# Reshaping a minibinder for an Hsp90 activator domain

The target, an Activator of Hsp90 ATPase AHSA1-like N-terminal domain-containing protein from Anaeramoeba flamelloides: MSKWNVGNFHWEEINLNKWAKERLEELITNDDLAFGDFEAGKMMLESVEVSGDAYINVRRGKRIPGWELTIQIKIKGHITGSEESIKKKYSCGLKFRNVAEGEEEHEYIVTHSCDKKFEQVPGFLQKKVVPKVLEQIRILIKEIREK

The starting design, an 81-residue minibinder: SPAEADERFAQELFAELMGMNKEQQLARMLELMRKFEMPEAKIERRRAEFEAAYEEDRDDAVLVAVRIIKMAKRRYRERQQ

Modelled complex:
């Protein structure tokens, strides 16, 4: 299985896509990202979707890992109003792009989509959630390199 | 699909670079990185990465170059949208 072999020589590729997607989803899901209380509300992980490529090119026994991933995280929750019976539900997204071999962490593109009326949600994502997701990405990358 | 076109581009570039010496490979790499509007500081970092790979194995360096250019092309395409 080879994505990079052209011509007549022994470039093999070990496809890690399924493993990497499942592993990173597991890492993010199992980490206590403090999806919890902020003010009178809750934040909960809805889903994690990892796409892109992860692989190891093998030539003459030498292993050259590579990856180019996109991570989409869907988040849901509610803000409890001044009356406990009033809950205002929200959904938002957090996306990591350019998570690729040879890129430095500050070069990742991290974006979010949150309704502006829930003003404390973006701040919580940036200060608490993003750093935790980056930790899980680092773990995955280490595991790819050790394959 | 865009992914299939990117893979074909990468395979063709690999074959092209395998027929070149180091100086020609670097010149082609630099040309493409600039074509895809990679910032100059990043170009220098990627050039250094290629040279380090070349010191270890000249054929592996071609793979590194193709990976770099494929990513640059994808990023350039995304910026045009």
């Amino acid at each position: 299985m080879s994505k990079w072999n052209v011509g007549n020589f022994h470039w093999e590729e070990i496809n890690l896509n399924k493993w990497a997607k499942e592993r990173l989803e597991e890492l993010i899901t199992n980490d206590d990202l403090a999806f919890g209380d902020f003010e009178a509300g809750k934040m909960m992980l809805e889903s994690v979707e990892v796409s892109g490529d992860a692989y190891i090119n093998v030539r003459r026994g030498k292993r050259i890992p590579g990856w180019e991933l996109t991570i989409q995280i869907k988040i849901k929750g509610h803000i409890t109003g001044s009356e406990e019976s009033i809950k205002k539900k929200y959904s938002c997204g957090l996306k990591f792009r350019n998570v690729a071999e040879g890129e430095e962490e500050h070069e990742y593109i991290v974006t979010h989509s949150c309704d502006k009326k829930f003003e404390q949600v973006p701040g919580f994502l940036q200060k608490k959630v993003v750093p935790k997701v980056l930790e899980q990405i680092r773990i995955l990358i280490k595991e790819i390199r050790e394959k | 699909s865009p992914a299939e076109a990117d893979e074909r581009f990468a395979q063709e570039l690999f074959a092209e670079l395998m027929g070149m010496n180091k100086e020609q490979q670097l010149a082609r790499m630099l040309e493409l990185m600039r074509k895809f509007e990679m910032p100059e500081a990043k170009i220098e970092r990627r050039r250094a990465e290629f040279e380090a790979a070349y010191e270890e194995d000249r054929d592996d360096a071609v793979l590194v170059a193709v990976r770099i250019i494929k990513m640059a092309k994808r990023r350039y395409r995304e910026r045009q949208q």

The target's site includes an aromatic loop (Trp4, Phe9, Trp11), strands bearing Tyr55, Asn57 and the basic Arg59 and Lys62, and an acidic stretch from Glu101 to Glu107. The binder faces it with helices 1, 3 and 4.

All structures here, and all verdicts on binding, come from computation rather than measurement. Each design makes changes to the best binder so far, called the incumbent.

## 1. Phe14→Asn, Arg45→Gln, Leu63→Phe

Binder Phe14 rests against target Val6 and Trp11, Arg45 pairs with target Glu107, and Leu63 contacts target Trp4, Trp11 and Asn57. What happens when all three change?

Predicted affinity falls sharply, and no reliable bound arrangement emerges. Losing both aromatic packing and a charge pair is a plausible cause.

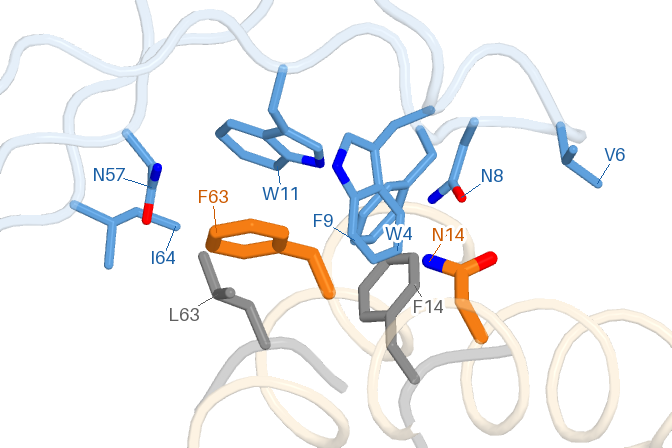
Leu63→Phe and Phe14→Asn, with old side chains gray, new ones orange, and target residues including Trp4, Val6 and Trp11 blue. Each close-up shows one of several predicted models, with close polar atoms joined by dashes; a bond that most other predictions lack is treated as absent in the text.

## 2. Glu56→Lys, Arg67→Asn, Arg74→His

Binder Glu56 and Arg74 form salt bridges with target Lys62 and Glu68. Binder Arg67 lies against target Tyr55 and hydrogen-bonds to target Asn57 and the Ile64 and Pro65 backbone. Can other polar residues substitute?

The design is predicted to bind more weakly, with an uncertain placement. Asparagine probably lacks arginine's reach, and the new lysine may repel target Lys62.

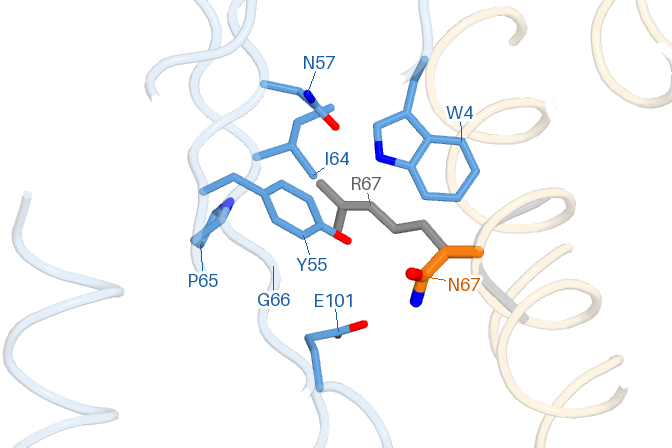
Arg67→Asn, overlaid on the incumbent's pose near target Tyr55, Asn57, Ile64 and Pro65.

## 3. Glu7→Gln, Asp60→Lys, Leu63→Phe

Binder Glu7 touches target Lys3, Asp60 pairs with target Arg59 and Lys62, and Leu63 meets the target's tryptophans. How does a charge reversal fare alongside an amide and a larger ring?

Predicted affinity is about unchanged, so the incumbent stays. Binder Lys60 loses the salt bridges but still touches target Ile64, Phe63 keeps leucine's partners, and Gln7 only grazes the target. Asp60's charge seems dispensable, and Phe63 alone probably does not explain design 1.

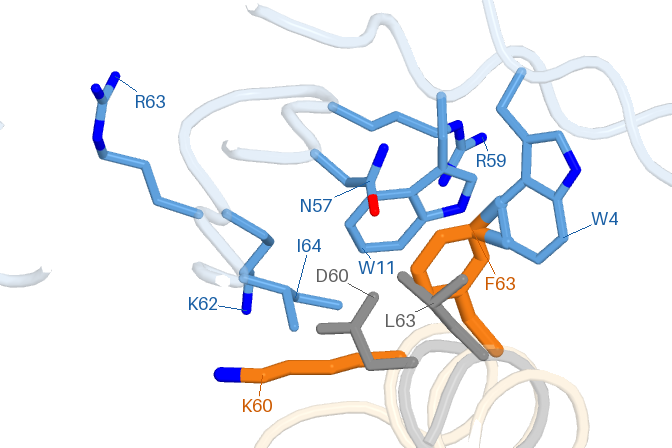
Leu63→Phe and Asp60→Lys beside target Trp4, Trp11, Arg59, Lys62 and Ile64.

## 4. Lys42→Gln, Met71→Ile

Binder Lys42 forms a salt bridge with target Glu103, while Met71 leans on target Glu68. What follows from neutralizing one and branching the other?

The pair is predicted to weaken binding greatly, leaving no dependable model of the complex. Removing a positive charge beside the acidic stretch may be responsible, though neither change is tested alone.

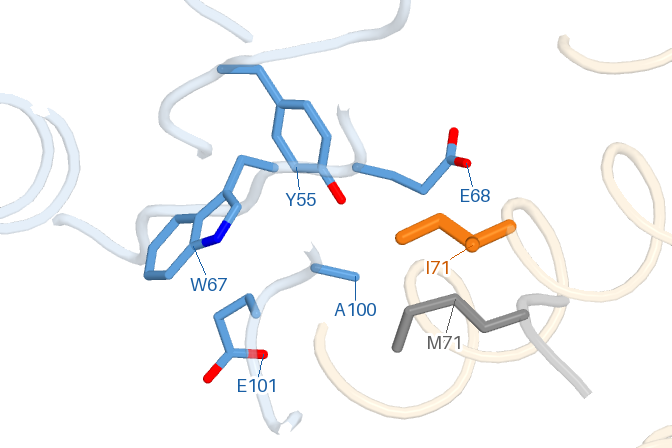
Met71→Ile near target Glu68, Ala100 and Glu101.

## 5. Ala10→Glu, Lys42→Tyr, Arg75→Phe

Binder Ala10 sits against target Trp4, Lys42 pairs with target Glu103, and Arg75 hydrogen-bonds to target Asn98. Do an acid and two rings suit these places?

Predicted affinity drops steeply, and the binder cannot be placed with confidence. Lys42's charge is gone again, and glutamate may fit poorly against a tryptophan.

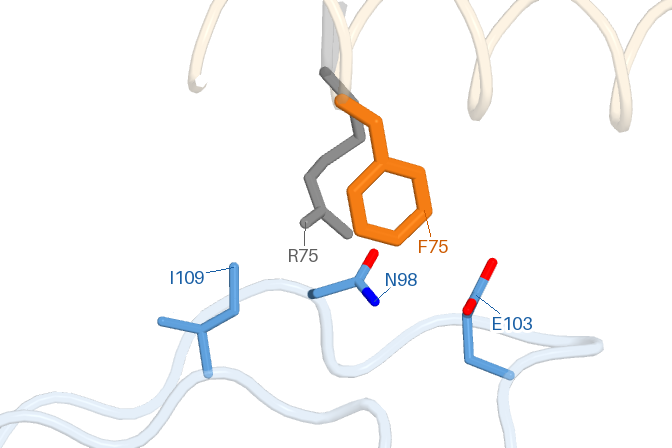
Arg75→Phe, overlaid on the incumbent's pose near target Asn98, Glu103 and Ile109.

## 6. Glu7→Leu, Arg45→Lys, Arg74→Tyr

Binder Glu7 contacts target Lys3, while Arg45 and Arg74 pair with target Glu107 and Glu68. Is keeping a charge only at position 45 enough?

This design is predicted to bind far more weakly, and its contacts are unresolved. Tyrosine cannot form a salt bridge, and lysine may not reproduce arginine's broad hydrogen bonding.

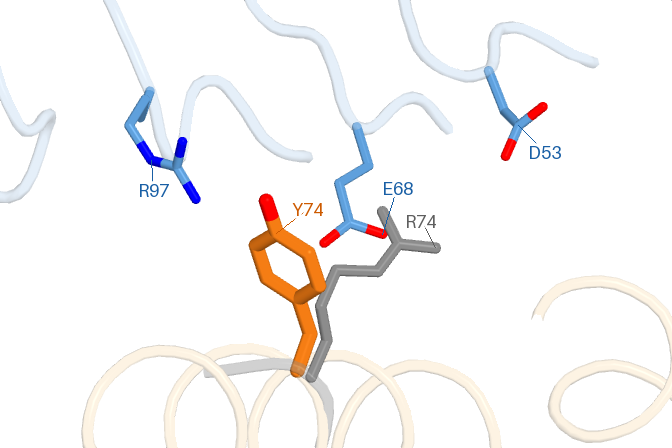
Arg74→Tyr, overlaid on the incumbent's pose near target Asp53, Glu68 and Arg97.

## 7. Gln11→Arg, Asp60→Ala, Met71→Arg

Binder Gln11 just brushes target Lys3, Asp60 bridges to target Arg59 and Lys62, and Met71 touches target Glu68. What does a more positive surface do?

Predicted affinity rises, and all three changes enter the incumbent. Binder Arg11 meets target Val6, and Ala60 retains contact with target Ile64. Binder Arg71 reaches the target's Ala100, Glu101 backbone and Glu103 carboxylate. A better match to the acidic stretch may contribute, but the credit cannot be divided.

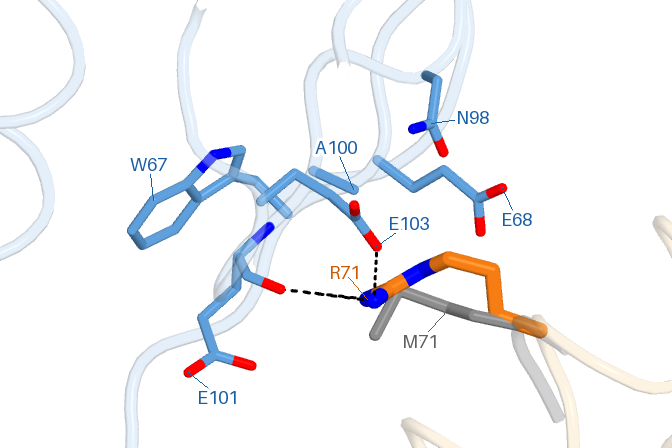
Met71→Arg among target Glu68, Ala100, Glu101 and Glu103.

## 8. Glu56→Tyr, Asp59→Arg, Arg71→Asp

Binder Glu56 now has no steady partner, Asp59 pairs with target Arg59, and Arg71 with target Glu103. How does the site take a ring and two charge reversals?

Binding is predicted to weaken severely, with no trustworthy pose. Each reversal would put like charges together, so repulsion is the likely reason.

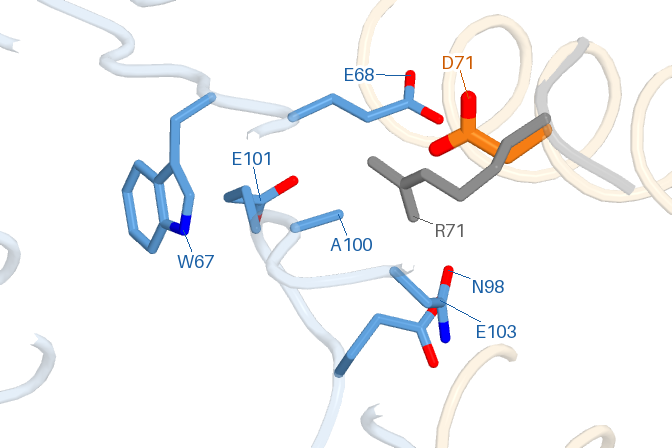
Arg71→Asp, overlaid on the incumbent's pose near target Glu68, Glu101 and Glu103.

## 9. Arg46→His

Binder Arg46 touches target Gly102, hydrogen-bonds to its backbone and pairs with target Glu103. What comes of a shorter, mostly neutral side chain?

The design is predicted to bind more tightly and becomes the incumbent. His46 keeps only the packing against target Gly102, while binder Arg71 settles against target Glu103. Perhaps two arginines were crowding one acid; the contacts alone do not explain the gain.

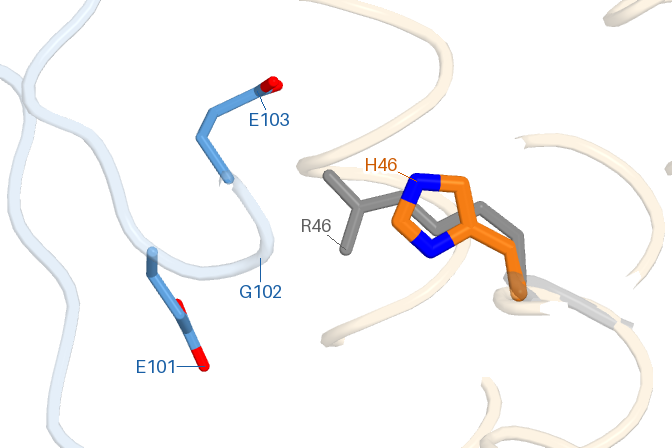
Arg46→His beside target Glu101, Gly102 and Glu103.

## 10. Leu63→Ile, Arg71→Tyr

Binder Leu63 nestles among target Trp4, Trp11, Asn57 and Ile64, while Arg71 spans target Glu68, Ala100, Glu101 and Glu103. Do an isomer and an aromatic ring serve as well?

Predicted affinity falls. Ile63 keeps the same neighbours, and Tyr71 trades the salt bridge for hydrogen bonds to target Tyr55, Glu101 and the Trp67 backbone. Binder Arg67 loses a hydrogen bond to that same Tyr55. Either new shape may fit less comfortably, but the contacts give no clear cause.

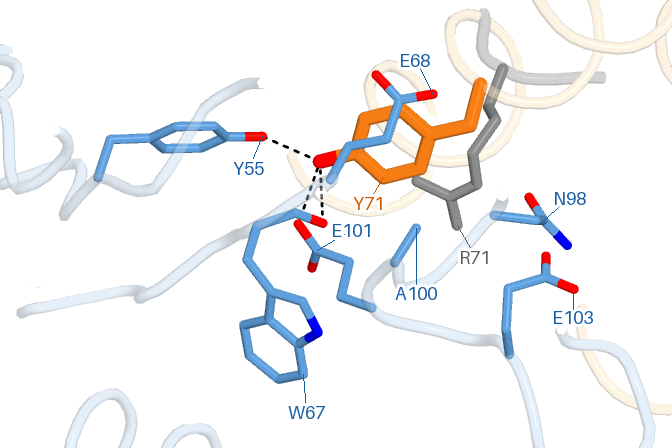
Arg71→Tyr among target Tyr55, Trp67, Glu68, Ala100 and Glu101.

## 11. Arg67→Gln

Binder Arg67 hydrogen-bonds to the target's Tyr55, Asn57 and Ile64 and Pro65 backbone, and pairs with target Glu101. Can an amide do this job?

This single change is predicted to weaken binding greatly. Gln67 keeps only the bond to target Tyr55, and binder Arg71 loses hold of target Glu103. Arginine's length, charge and multiple donors apparently tie the target's strands and acidic loop to the binder.

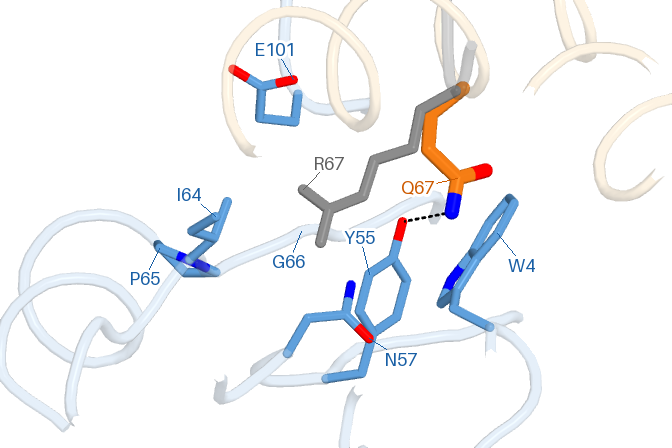
Arg67→Gln beside target Tyr55, Asn57, Ile64, Pro65 and Glu101.

## 12. Glu7→Gln, Arg71→Ile

Binder Glu7 only skims target Trp4, whereas Arg71 engages target Glu68, Ala100, Glu101 and Glu103. What happens without either charge?

Predicted affinity rises, making this the incumbent. Gln7 touches target Lys3 and hydrogen-bonds to its backbone, Ile71 rests on target Ala100, and binder Lys42 gains a salt bridge to target Glu107. Either change could drive the gain. Isoleucine's acceptability here points to Lys42→Gln as the likelier problem in design 4.

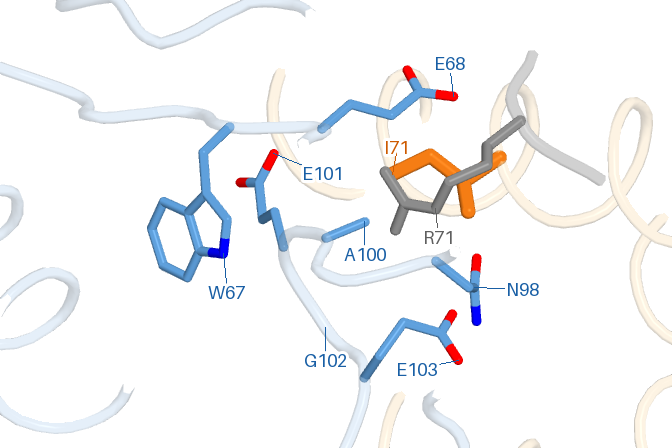
Arg71→Ile near target Glu68, Ala100, Glu101 and Glu103.

## 13. Asp59→Glu, Arg74→Tyr, Arg75→Asn

Binder Asp59 contacts target Phe9 and Arg59, Arg74 bonds to target Glu68 and Asn98, and Arg75 also touches that asparagine. Can the acid lengthen while both arginines go?

The design is predicted to bind much more weakly, with no convincing docked position. As in designs 2 and 6, losing Arg74's salt bridge is a suspect, though the longer acid may also fit badly.

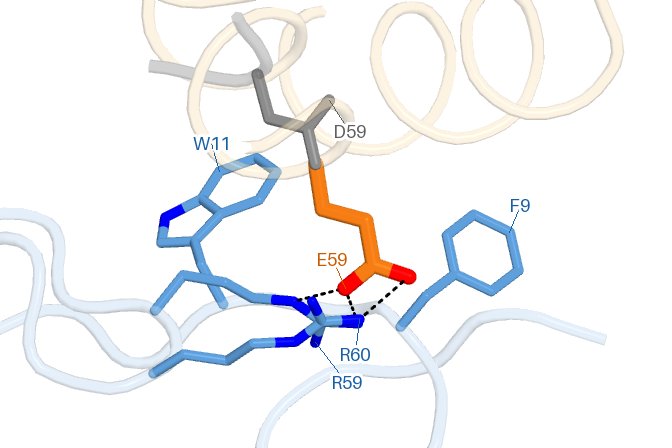
Asp59→Glu beside target Phe9, Trp11, Arg59 and Arg60.

## 14. Arg11→Thr, Ala15→Arg, Arg45→Gln

Binder Arg11 contacts target Lys3 and Val6, and Ala15 lightly touches that valine. Binder Arg45 bonds to the target's Gly102 backbone, Glu104 and Glu107. What does redistributing the arginines do?

Predicted affinity falls a long way, and the bound geometry is unclear. Neutralizing position 45 probably costs salt bridges, and a bulky residue at 15 may crowd the target's loop.

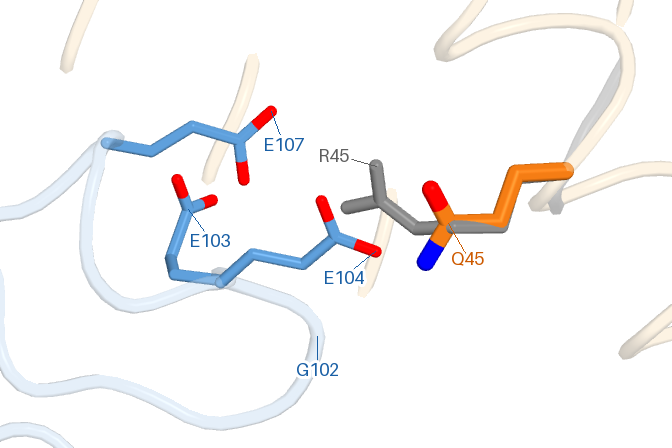
Arg45→Gln, overlaid on the incumbent's pose near target Gly102, Glu104 and Glu107.

## 15. Ala10→Val, Arg45→Leu, Ile68→Gln

Binder Ala10 meets target Trp4, Arg45 pairs with target Glu104 and Glu107, and Ile68 lies against target Glu101. How do two hydrophobic side chains and an amide compare?

Binding is predicted to weaken. Neither Val10 nor Leu45 holds a steady target contact, although Gln68 hydrogen-bonds to the backbone of target Glu101. That bond seemingly cannot repay the lost packing and salt bridges.

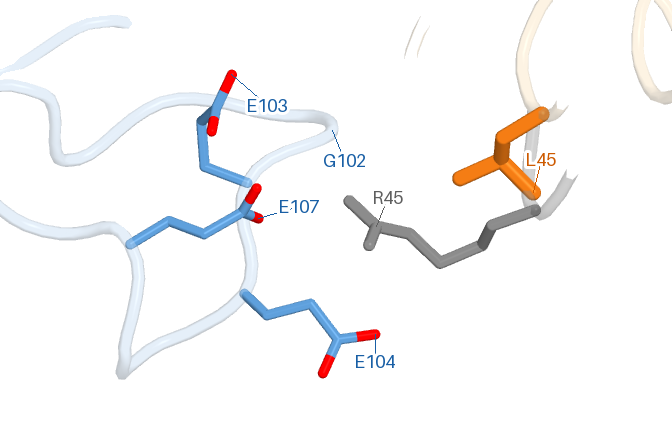
Arg45→Leu near target Gly102, Glu103, Glu104 and Glu107.

## 16. Asp59→Gln, Arg75→Gln

Binder Asp59 touches target Phe9 and pairs with target Arg59, while Arg75 rests on target Asn98. Can glutamine stand in for both?

Predicted affinity falls sharply. Both glutamines keep these neighbours and hydrogen-bond to target Arg59 and Asn98 respectively, but the salt bridge is gone, as is the one from binder Lys42 to target Glu107. Neutral bonds may be poor substitutes for charge pairing here.

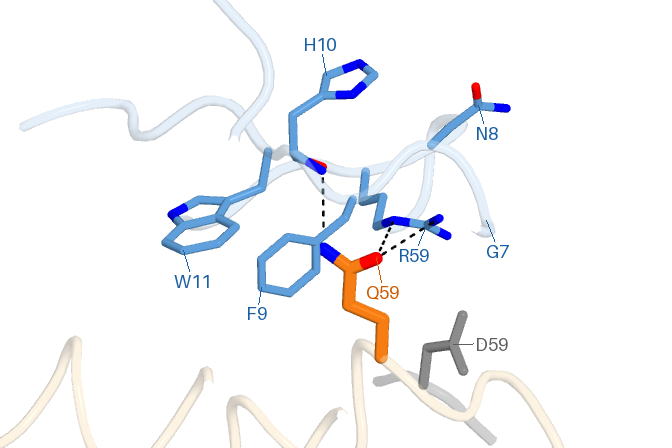
Asp59→Gln beside target Phe9, Trp11 and Arg59.

## 17. Arg67→Lys, Arg74→Asn

Binder Arg67 bonds to the target's Asn57, Glu101 and strand backbone, and Arg74 to target Glu68 and Asn98. Will a lysine and a short amide suffice?

The design is predicted to bind far more weakly, and the binder shifts position. Lys67 still pairs with target Glu101 but loses the hydrogen-bond network, while Asn74 merely touches target Glu68. Charge alone seems insufficient at 67, although the second change clouds that inference.

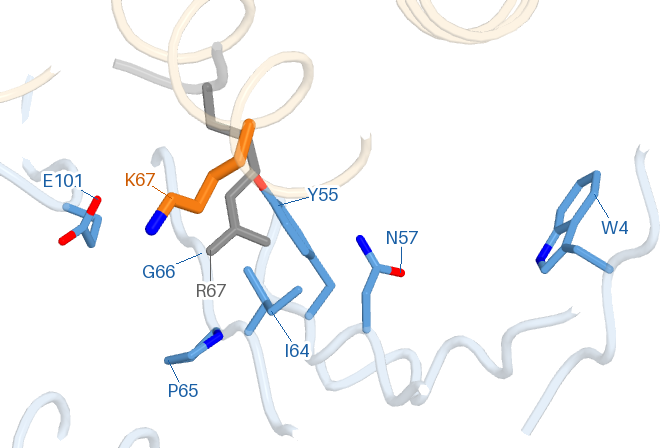
Arg67→Lys near target Tyr55, Asn57, Ile64, Gly66 and Glu101.

## The resulting binder and its lessons

Design 12 is the overall best and is predicted to bind far more tightly than the start. It carries Glu7→Gln, Gln11→Arg, Arg46→His, Asp60→Ala and Met71→Ile.

Its sequence: SPAEADQRFARELFAELMGMNKEQQLARMLELMRKFEMPEAKIERHRAEFEAAYEEDRDAAVLVAVRIIKIAKRRYRERQQ

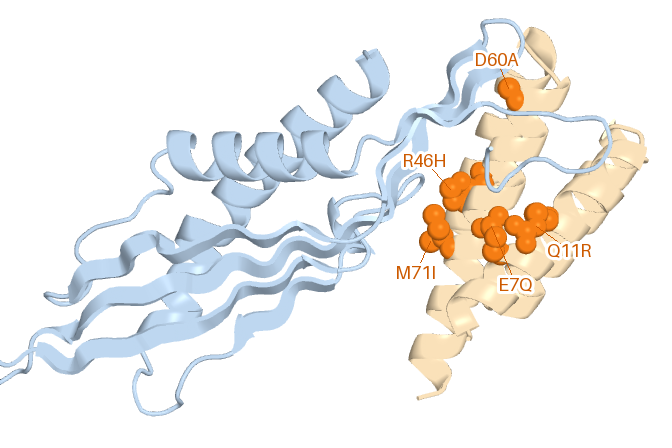
The final complex, with the target pale blue, the binder pale orange, and side chains that differ from the start as orange spheres.

The predictions most clearly favor arginine at binder position 67, where it reaches target side chains and backbone together. They also favor matched charges around it: binder Lys42 and Arg45 facing the acidic stretch, Arg74 facing target Glu68, and Asp59 facing target Arg59. Evidence for those four comes only from combined changes.

Against the target's aromatic loop, the favored design keeps a nonpolar patch of binder Ala10, Phe14, Leu63 and Val66, with Gln7 and Arg11 bonding to the loop's backbone. Not every salt bridge is worth keeping: the predictions prefer histidine to arginine at 46, and accept alanine at 60 and isoleucine at 71.

They argue against shortening Arg67, neutralizing or reversing the matched charges, and putting polar residues into the nonpolar patch.